The target is a signal recognition particle protein from Hyphomicrobiales.

Target sequence: MKGILTAIAVFGFCTAAQASDVKSSQLANRLGSVLASEEACGLTYDQGAIEKFISANVAADDMSFPSMLDVMTNGNRVSLERMSPSQKTAHCTQVRRVAKSYKFVN

Starting nanobody, numbered sequentially along the chain: EVQLVESGGGVVQPGGSLRLSCAASGFTFSTSNTYWYRQAAGIERELIATIIRVGMTYYVDSVKGRFTISRDNSENTMYLQMNSLRAEDTGLYYCARMEKFLSGKAYWGQGTLVTVSS

Every structure here is a computational prediction, and every outcome is computed from its binding interface, not measured.

## Position 104

Mutating glycine 104 to glutamate in the binder's CDR3 strengthens the modelled interaction. Glycine offers only a backbone hydrogen bond to target Gln26. Glutamate keeps that bond and adds a salt bridge with target Arg30. The charge pair probably outweighs the loss of a backbone hydrogen bond from binder Leu47 to target Asp21. This mutant becomes the incumbent, the design on which the next is built.

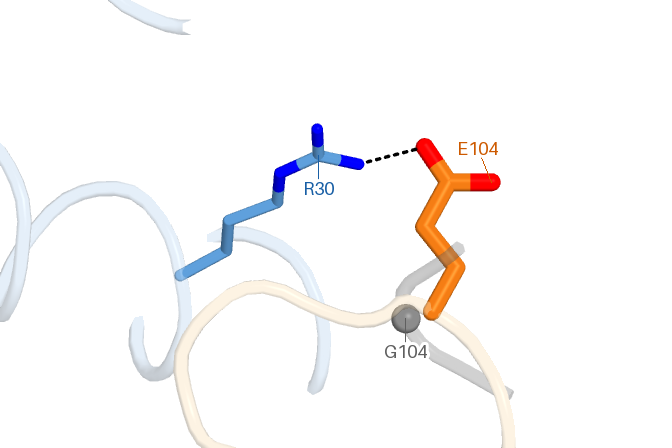
Glycine 104 to glutamate beside target Arg30, with the old residue in gray, the new in orange and the target in blue. Throughout, dashed lines are the polar contacts of just the one model drawn; the discussion ignores those that don't recur across predictions.

## Position 52

Changing isoleucine 52 to threonine in CDR2 ranks better and is kept. Isoleucine touches target Val71 and Met72, whereas the smaller threonine reaches only Met72. Binder Asn33 and Thr50 now also settle against that methionine, so closer packing by neighbours may compensate for contacts lost here and elsewhere.

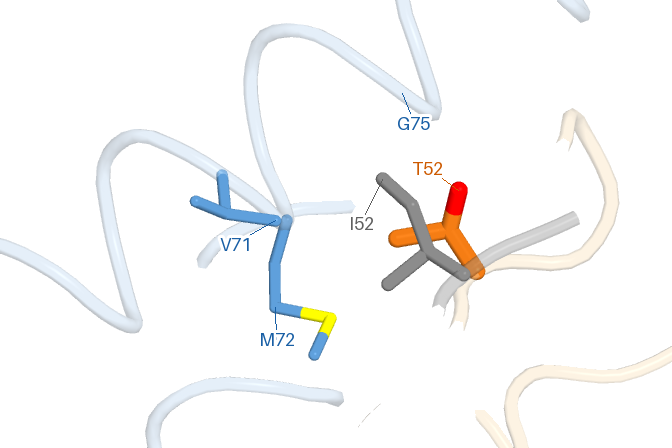
Isoleucine 52 to threonine, with target Val71, Met72 and Gly75.

## Positions 52 and 58

Combining threonine 52 to arginine with tyrosine 58 to aspartate ranks far worse. In the incumbent, these CDR2 residues cover an uncharged target patch of Ser67, Met68, Val71 and Met72. The mutant cannot be placed reliably on the target. Burying charge on this largely nonpolar surface is a plausible cost, but neither mutation can be blamed alone.

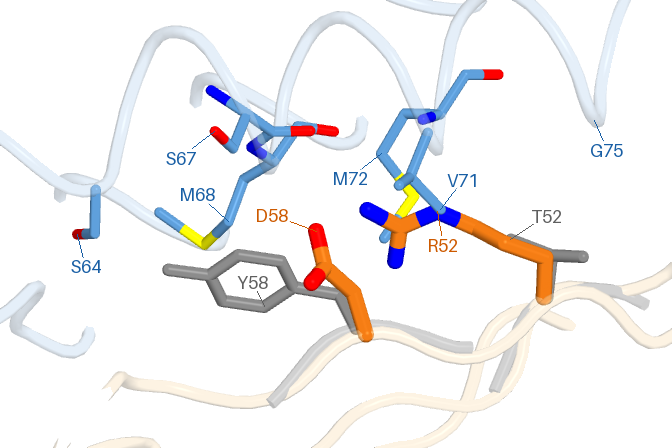
Threonine 52 to arginine and tyrosine 58 to aspartate, overlaid on the incumbent's pose near target Ser67, Met68, Val71 and Met72.

## Position 101

The modelled interaction gets stronger with phenylalanine 101 to tyrosine in CDR3, and this mutant becomes the incumbent. Phenylalanine lies against target Gln94, Val95 and Val98. Tyrosine trades Val95 for packing and a hydrogen bond with target His91, while binder Glu104 regains its backbone bond to target Gln26. The hydroxyl seems to add a polar anchor to a ring that already fits.

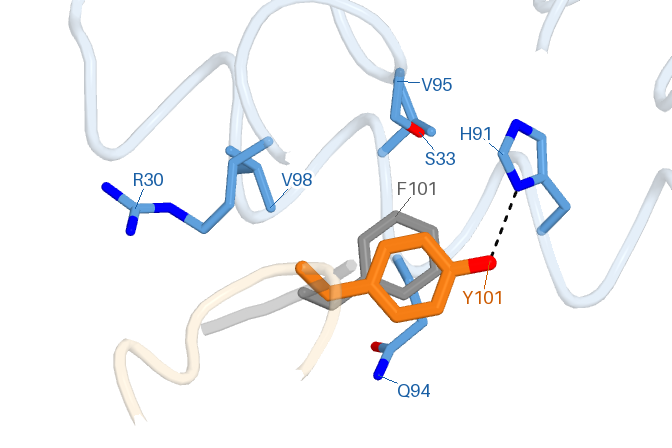
Phenylalanine 101 to tyrosine, with target His91, Gln94, Val95 and Val98.

## Leucine at 33

With asparagine 33 to leucine in CDR1, the modelled interaction gets much weaker. Asparagine hydrogen-bonds to target Asn29 while resting against Met72. Leucine is similar in size but has no side-chain amide to make that bond, which may be why the prediction yields no trustworthy binding arrangement.

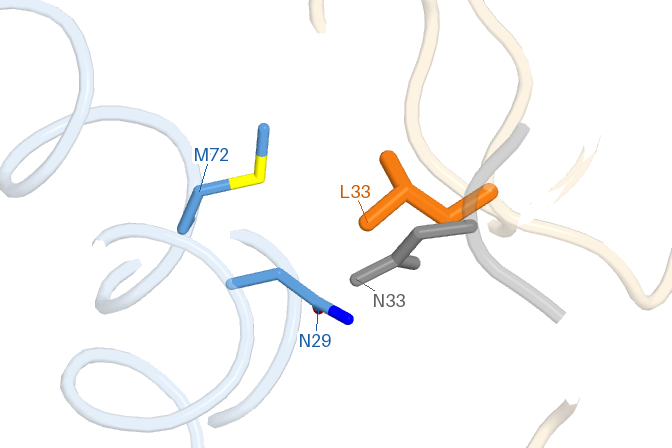
Asparagine 33 to leucine, near target Asn29 and Met72.

## Tyrosine at 33

Mutating asparagine 33 to tyrosine also ranks far worse. The ring touches target Asn29, Met72 and Asn76 and hydrogen-bonds to the latter two, but the bond to Asn29 disappears. Binder Val54 and Glu104 lose packing as well. The added contacts apparently cannot replace a small, well-placed amide.

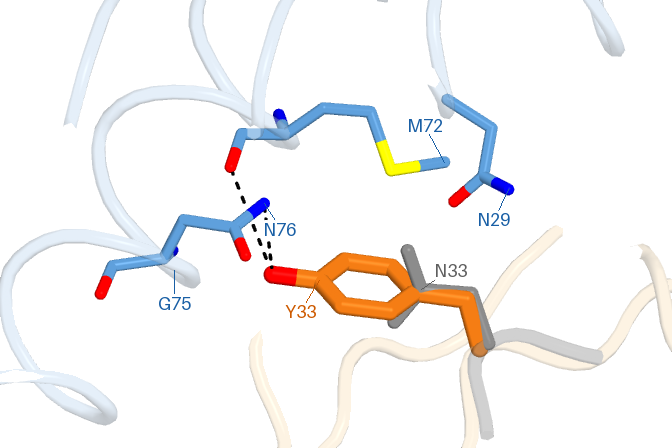
Asparagine 33 to tyrosine, with target Asn29, Met72 and Asn76.

## Position 105

Changing lysine 105 to tryptophan in CDR3 weakens the modelled interaction. Lysine has no persistent target partner, and tryptophan only grazes target Gln26. Meanwhile binder Glu104 loses its salt bridge and Tyr101 leaves target Val98, suggesting that the bulky ring disturbs the loop for little return.

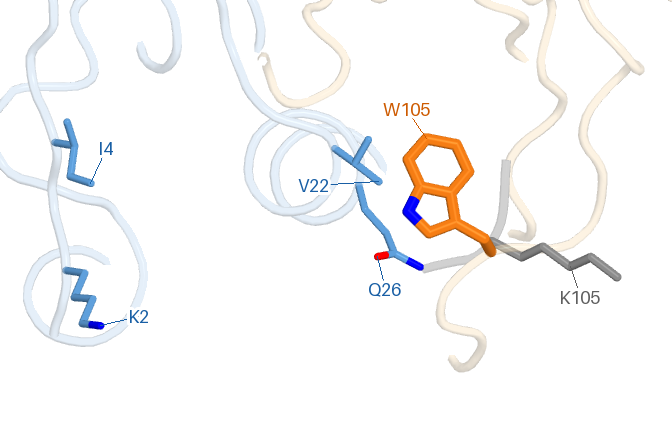
Lysine 105 to tryptophan, near target Lys2, Ile4, Val22 and Gln26.

## Glutamine at 101

The tyrosine 101 to glutamine mutant ranks worse. Tyrosine engages target His91, Gln94 and Val98, whereas glutamine finds no lasting contact, and the salt bridge from binder Glu104 also goes. A flexible polar chain seems a poor substitute for the ring's broad surface.

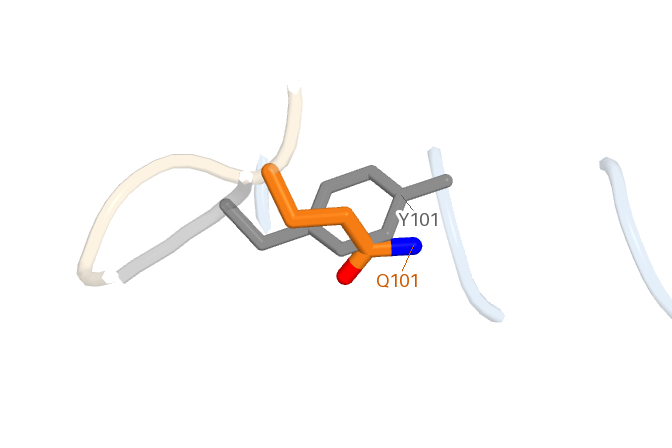
Tyrosine 101 to glutamine, with the incumbent overlaid on the new pose and no target residue close enough to draw.

## Glutamine at 104

Mutating glutamate 104 to glutamine gives a weaker modelled interaction. Glutamine holds neither the salt bridge and packing with target Arg30 nor the backbone bond to Gln26. Because the two side chains are nearly identical in shape, the comparison points to the negative charge as the useful feature.

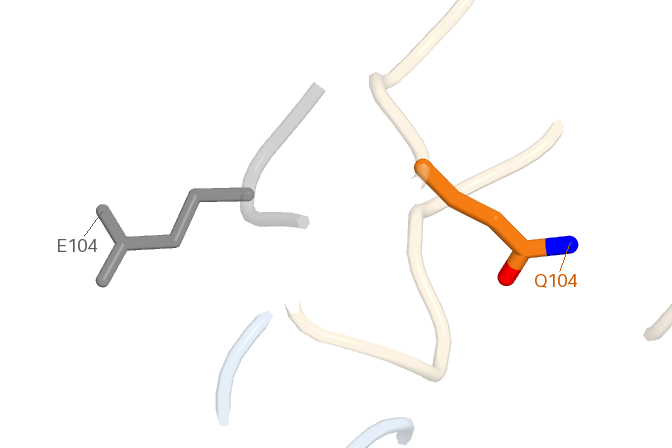
Glutamate 104 to glutamine, with the incumbent overlaid on the new pose and no target residue within drawing range.

## Position 56

With methionine 56 to glutamine in CDR2, the design ranks far worse. Methionine rests on target Asn74 and Gly75; glutamine exchanges that packing for a hydrogen bond to the Gly75 backbone. Glycine leaves a shallow spot on a helix, and covering it with a nonpolar group may be worth more than a bond that competes with water.

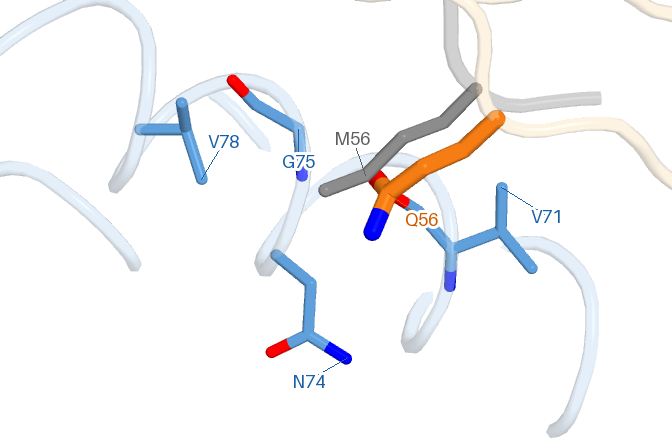
Methionine 56 to glutamine, with target Val71, Asn74, Gly75 and Val78.

## Positions 53 and 57

Together, arginine 53 to histidine and threonine 57 to isoleucine strengthen the modelled interaction, and both CDR2 mutations are carried forward. Histidine hydrogen-bonds to target Ser79, against which arginine was only resting. Residue 57 merely brushes target Val71 before and after. The new bond is a plausible cause, but the two effects are not separated.

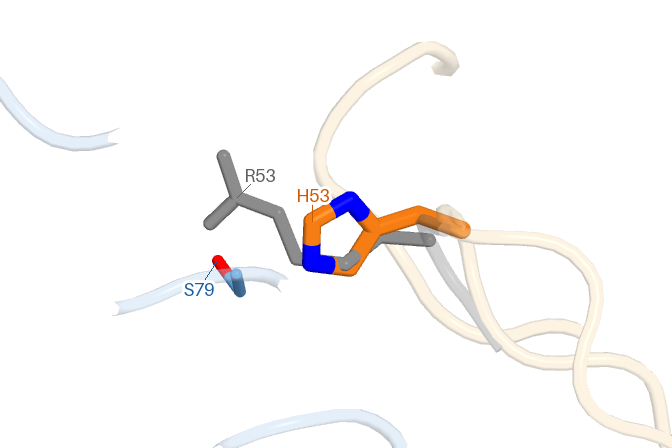
Arginine 53 to histidine, beside target Ser79.

## Leucine at 101

Changing tyrosine 101 to leucine ranks worse. Tyrosine hydrogen-bonds to target His91 and lies against it and Gln94, while leucine only skims these and nearby residues. Lacking both ring and hydroxyl, it appears to sit too loosely.

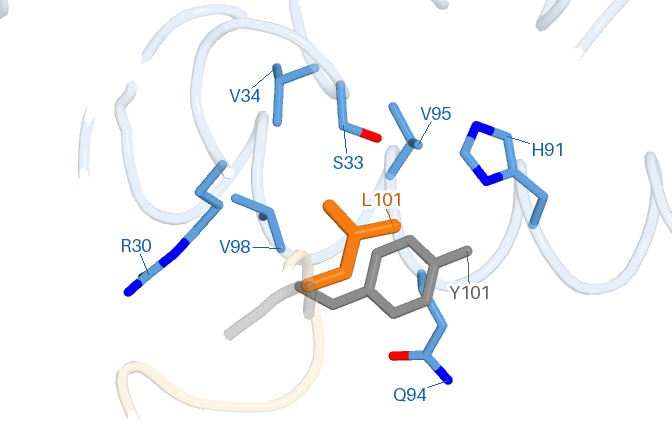
Tyrosine 101 to leucine, among target Ser33, Val34, His91, Gln94 and Val95.

## Isoleucine at 52

Reverting threonine 52 to isoleucine ranks better, giving a new incumbent. Isoleucine adds target Val71 to the Met72 contact, a good nonpolar match. CDR3 also rearranges: binder Tyr101 gives up target Gln94 and its hydrogen bond to His91, and reaches Asn76. Since the opposite mutation helped earlier, the preference at 52 seems to depend on the rest of the binder.

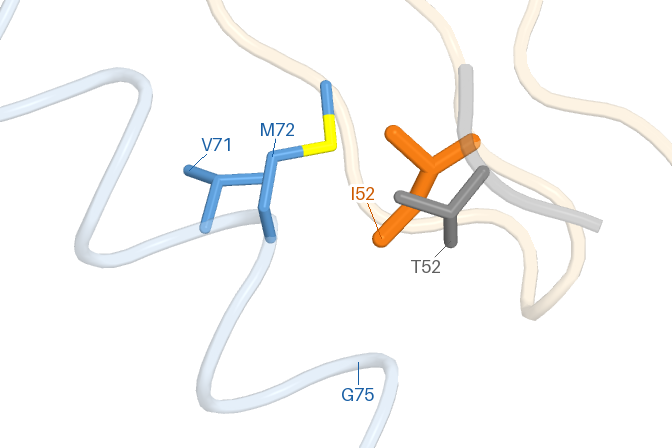
Threonine 52 to isoleucine, with target Val71, Met72 and Gly75.

## Positions 56 and 100

Pairing methionine 56 to valine with lysine 100 to histidine leaves the ranking essentially unchanged, and the incumbent stays. Valine keeps target Gly75 covered and touches Met72 instead of Asn74. Residue 100 goes from glancing contacts to none that persist. The binder shifts, and gains by its Tyr35 and Tyr37 at target Gln26 may offset losses that include the bond from binder Asn33 to target Asn29.

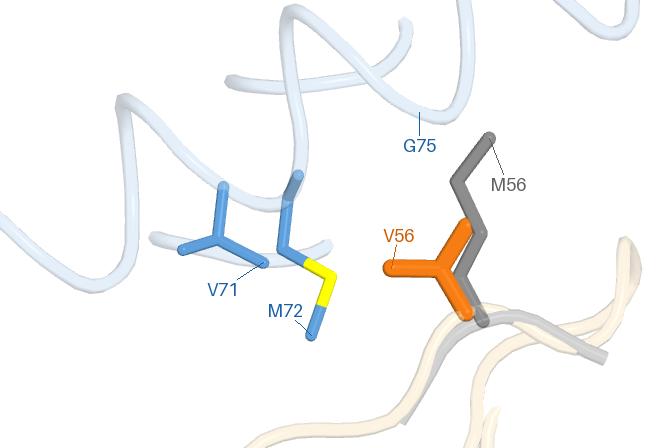
Methionine 56 to valine, with the incumbent overlaid on the new pose near target Val71, Met72 and Gly75.

## Position 102

The modelled interaction gets much weaker on mutating leucine 102 to phenylalanine in CDR3. Leucine nestles among target Ser33, Val34, His91, Gln94 and Val95, and its backbone hydrogen-bonds to Arg30 and Ser33. Phenylalanine contacts only target Gln94, Val95 and Val98, and the backbone bonds go, as does one from binder Ser103 to target Asn29. The ring is probably too large to let the loop seat.

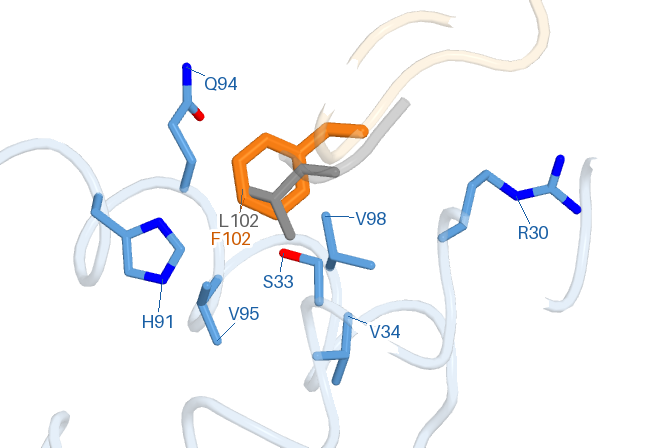
Leucine 102 to phenylalanine, with target Ser33, Val34, His91, Gln94, Val95 and Val98.

## Positions 53 and 101

Reverting both histidine 53 to arginine and tyrosine 101 to phenylalanine ranks far worse. Arginine preserves the hydrogen bond to target Ser79. Phenylalanine keeps target Met83 and His91 and gains Ser33, but loses Asn76 and tyrosine's own bond to Ser79. Binder Leu102 also parts from target Ser33. The missing hydroxyl is a likely contributor, though arginine may share the cost.

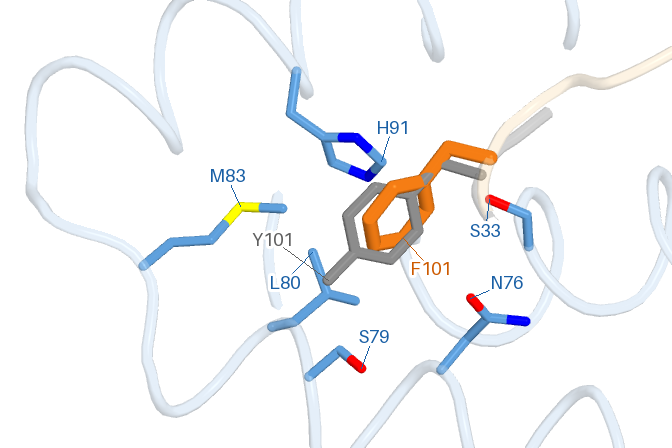
Tyrosine 101 to phenylalanine, with target Ser33, Asn76, Ser79, Met83 and His91.

## Leucine at 101, with Ile52

In this background, tyrosine 101 to leucine again weakens the modelled interaction. Leucine retains target Met83 and His91 but misses Asn76 and Ser79. Binder Leu102 and Ser103 lose backbone hydrogen bonds, and a regained salt bridge from Glu104 to target Arg30 apparently does not compensate.

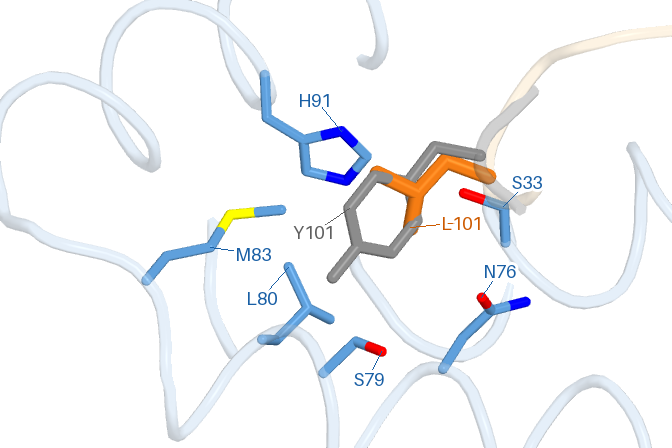
Tyrosine 101 to leucine, with target Asn76, Ser79, Met83 and His91.

## Isoleucine at 101

The tyrosine 101 to isoleucine mutant ranks far worse. Isoleucine abandons all of tyrosine's partners for target Ser33, and binder Leu102 loses its backbone bonds to target Arg30 and Ser33. Branching close to the backbone may distort the loop more than leucine does.

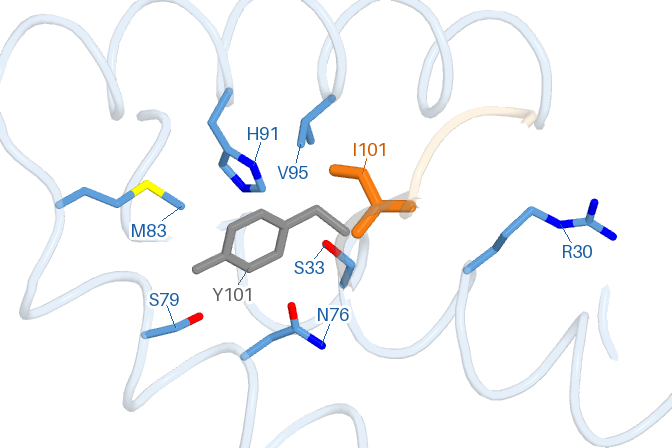
Tyrosine 101 to isoleucine, with target Arg30, Ser33, Ser79, Met83 and His91.

## What the predictions favor

The best design is the mutant that restores Ile52. It differs from the start by His53, Ile57, Tyr101 and Glu104, ranks far better, and has a confidently predicted interface.

Final sequence: EVQLVESGGGVVQPGGSLRLSCAASGFTFSTSNTYWYRQAAGIERELIATIIHVGMIYYVDSVKGRFTISRDNSENTMYLQMNSLRAEDTGLYYCARMEKYLSEKAYWGQGTLVTVSS

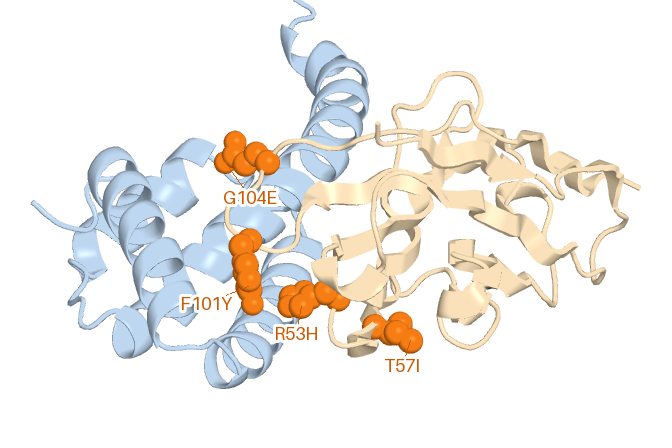
The final complex, with the target pale blue, the binder pale orange and side chains that differ from the start as orange spheres.

In CDR3, the predictions favor tyrosine at 101, with a ring to pack and a hydroxyl to bond, leucine at 102 to fit between target Val34 and Val95, and glutamate at 104 near target Arg30. In CDR1, they favor a small amide at 33 facing target Asn29. CDR2 does best with uncharged packing residues at 52, 56 and 58 along the target helix from Ser64 to Gly75, and with His53, tested only alongside other mutations, bonding to target Ser79.

They disfavor charges introduced together at 52 and 58, glutamine at 56, 101 or 104, aliphatic residues at 101, leucine at 33, and bulky rings at 33, 102 or 105. A new contact seldom pays in these models if it loosens the hold of the CDR3 backbone on the target.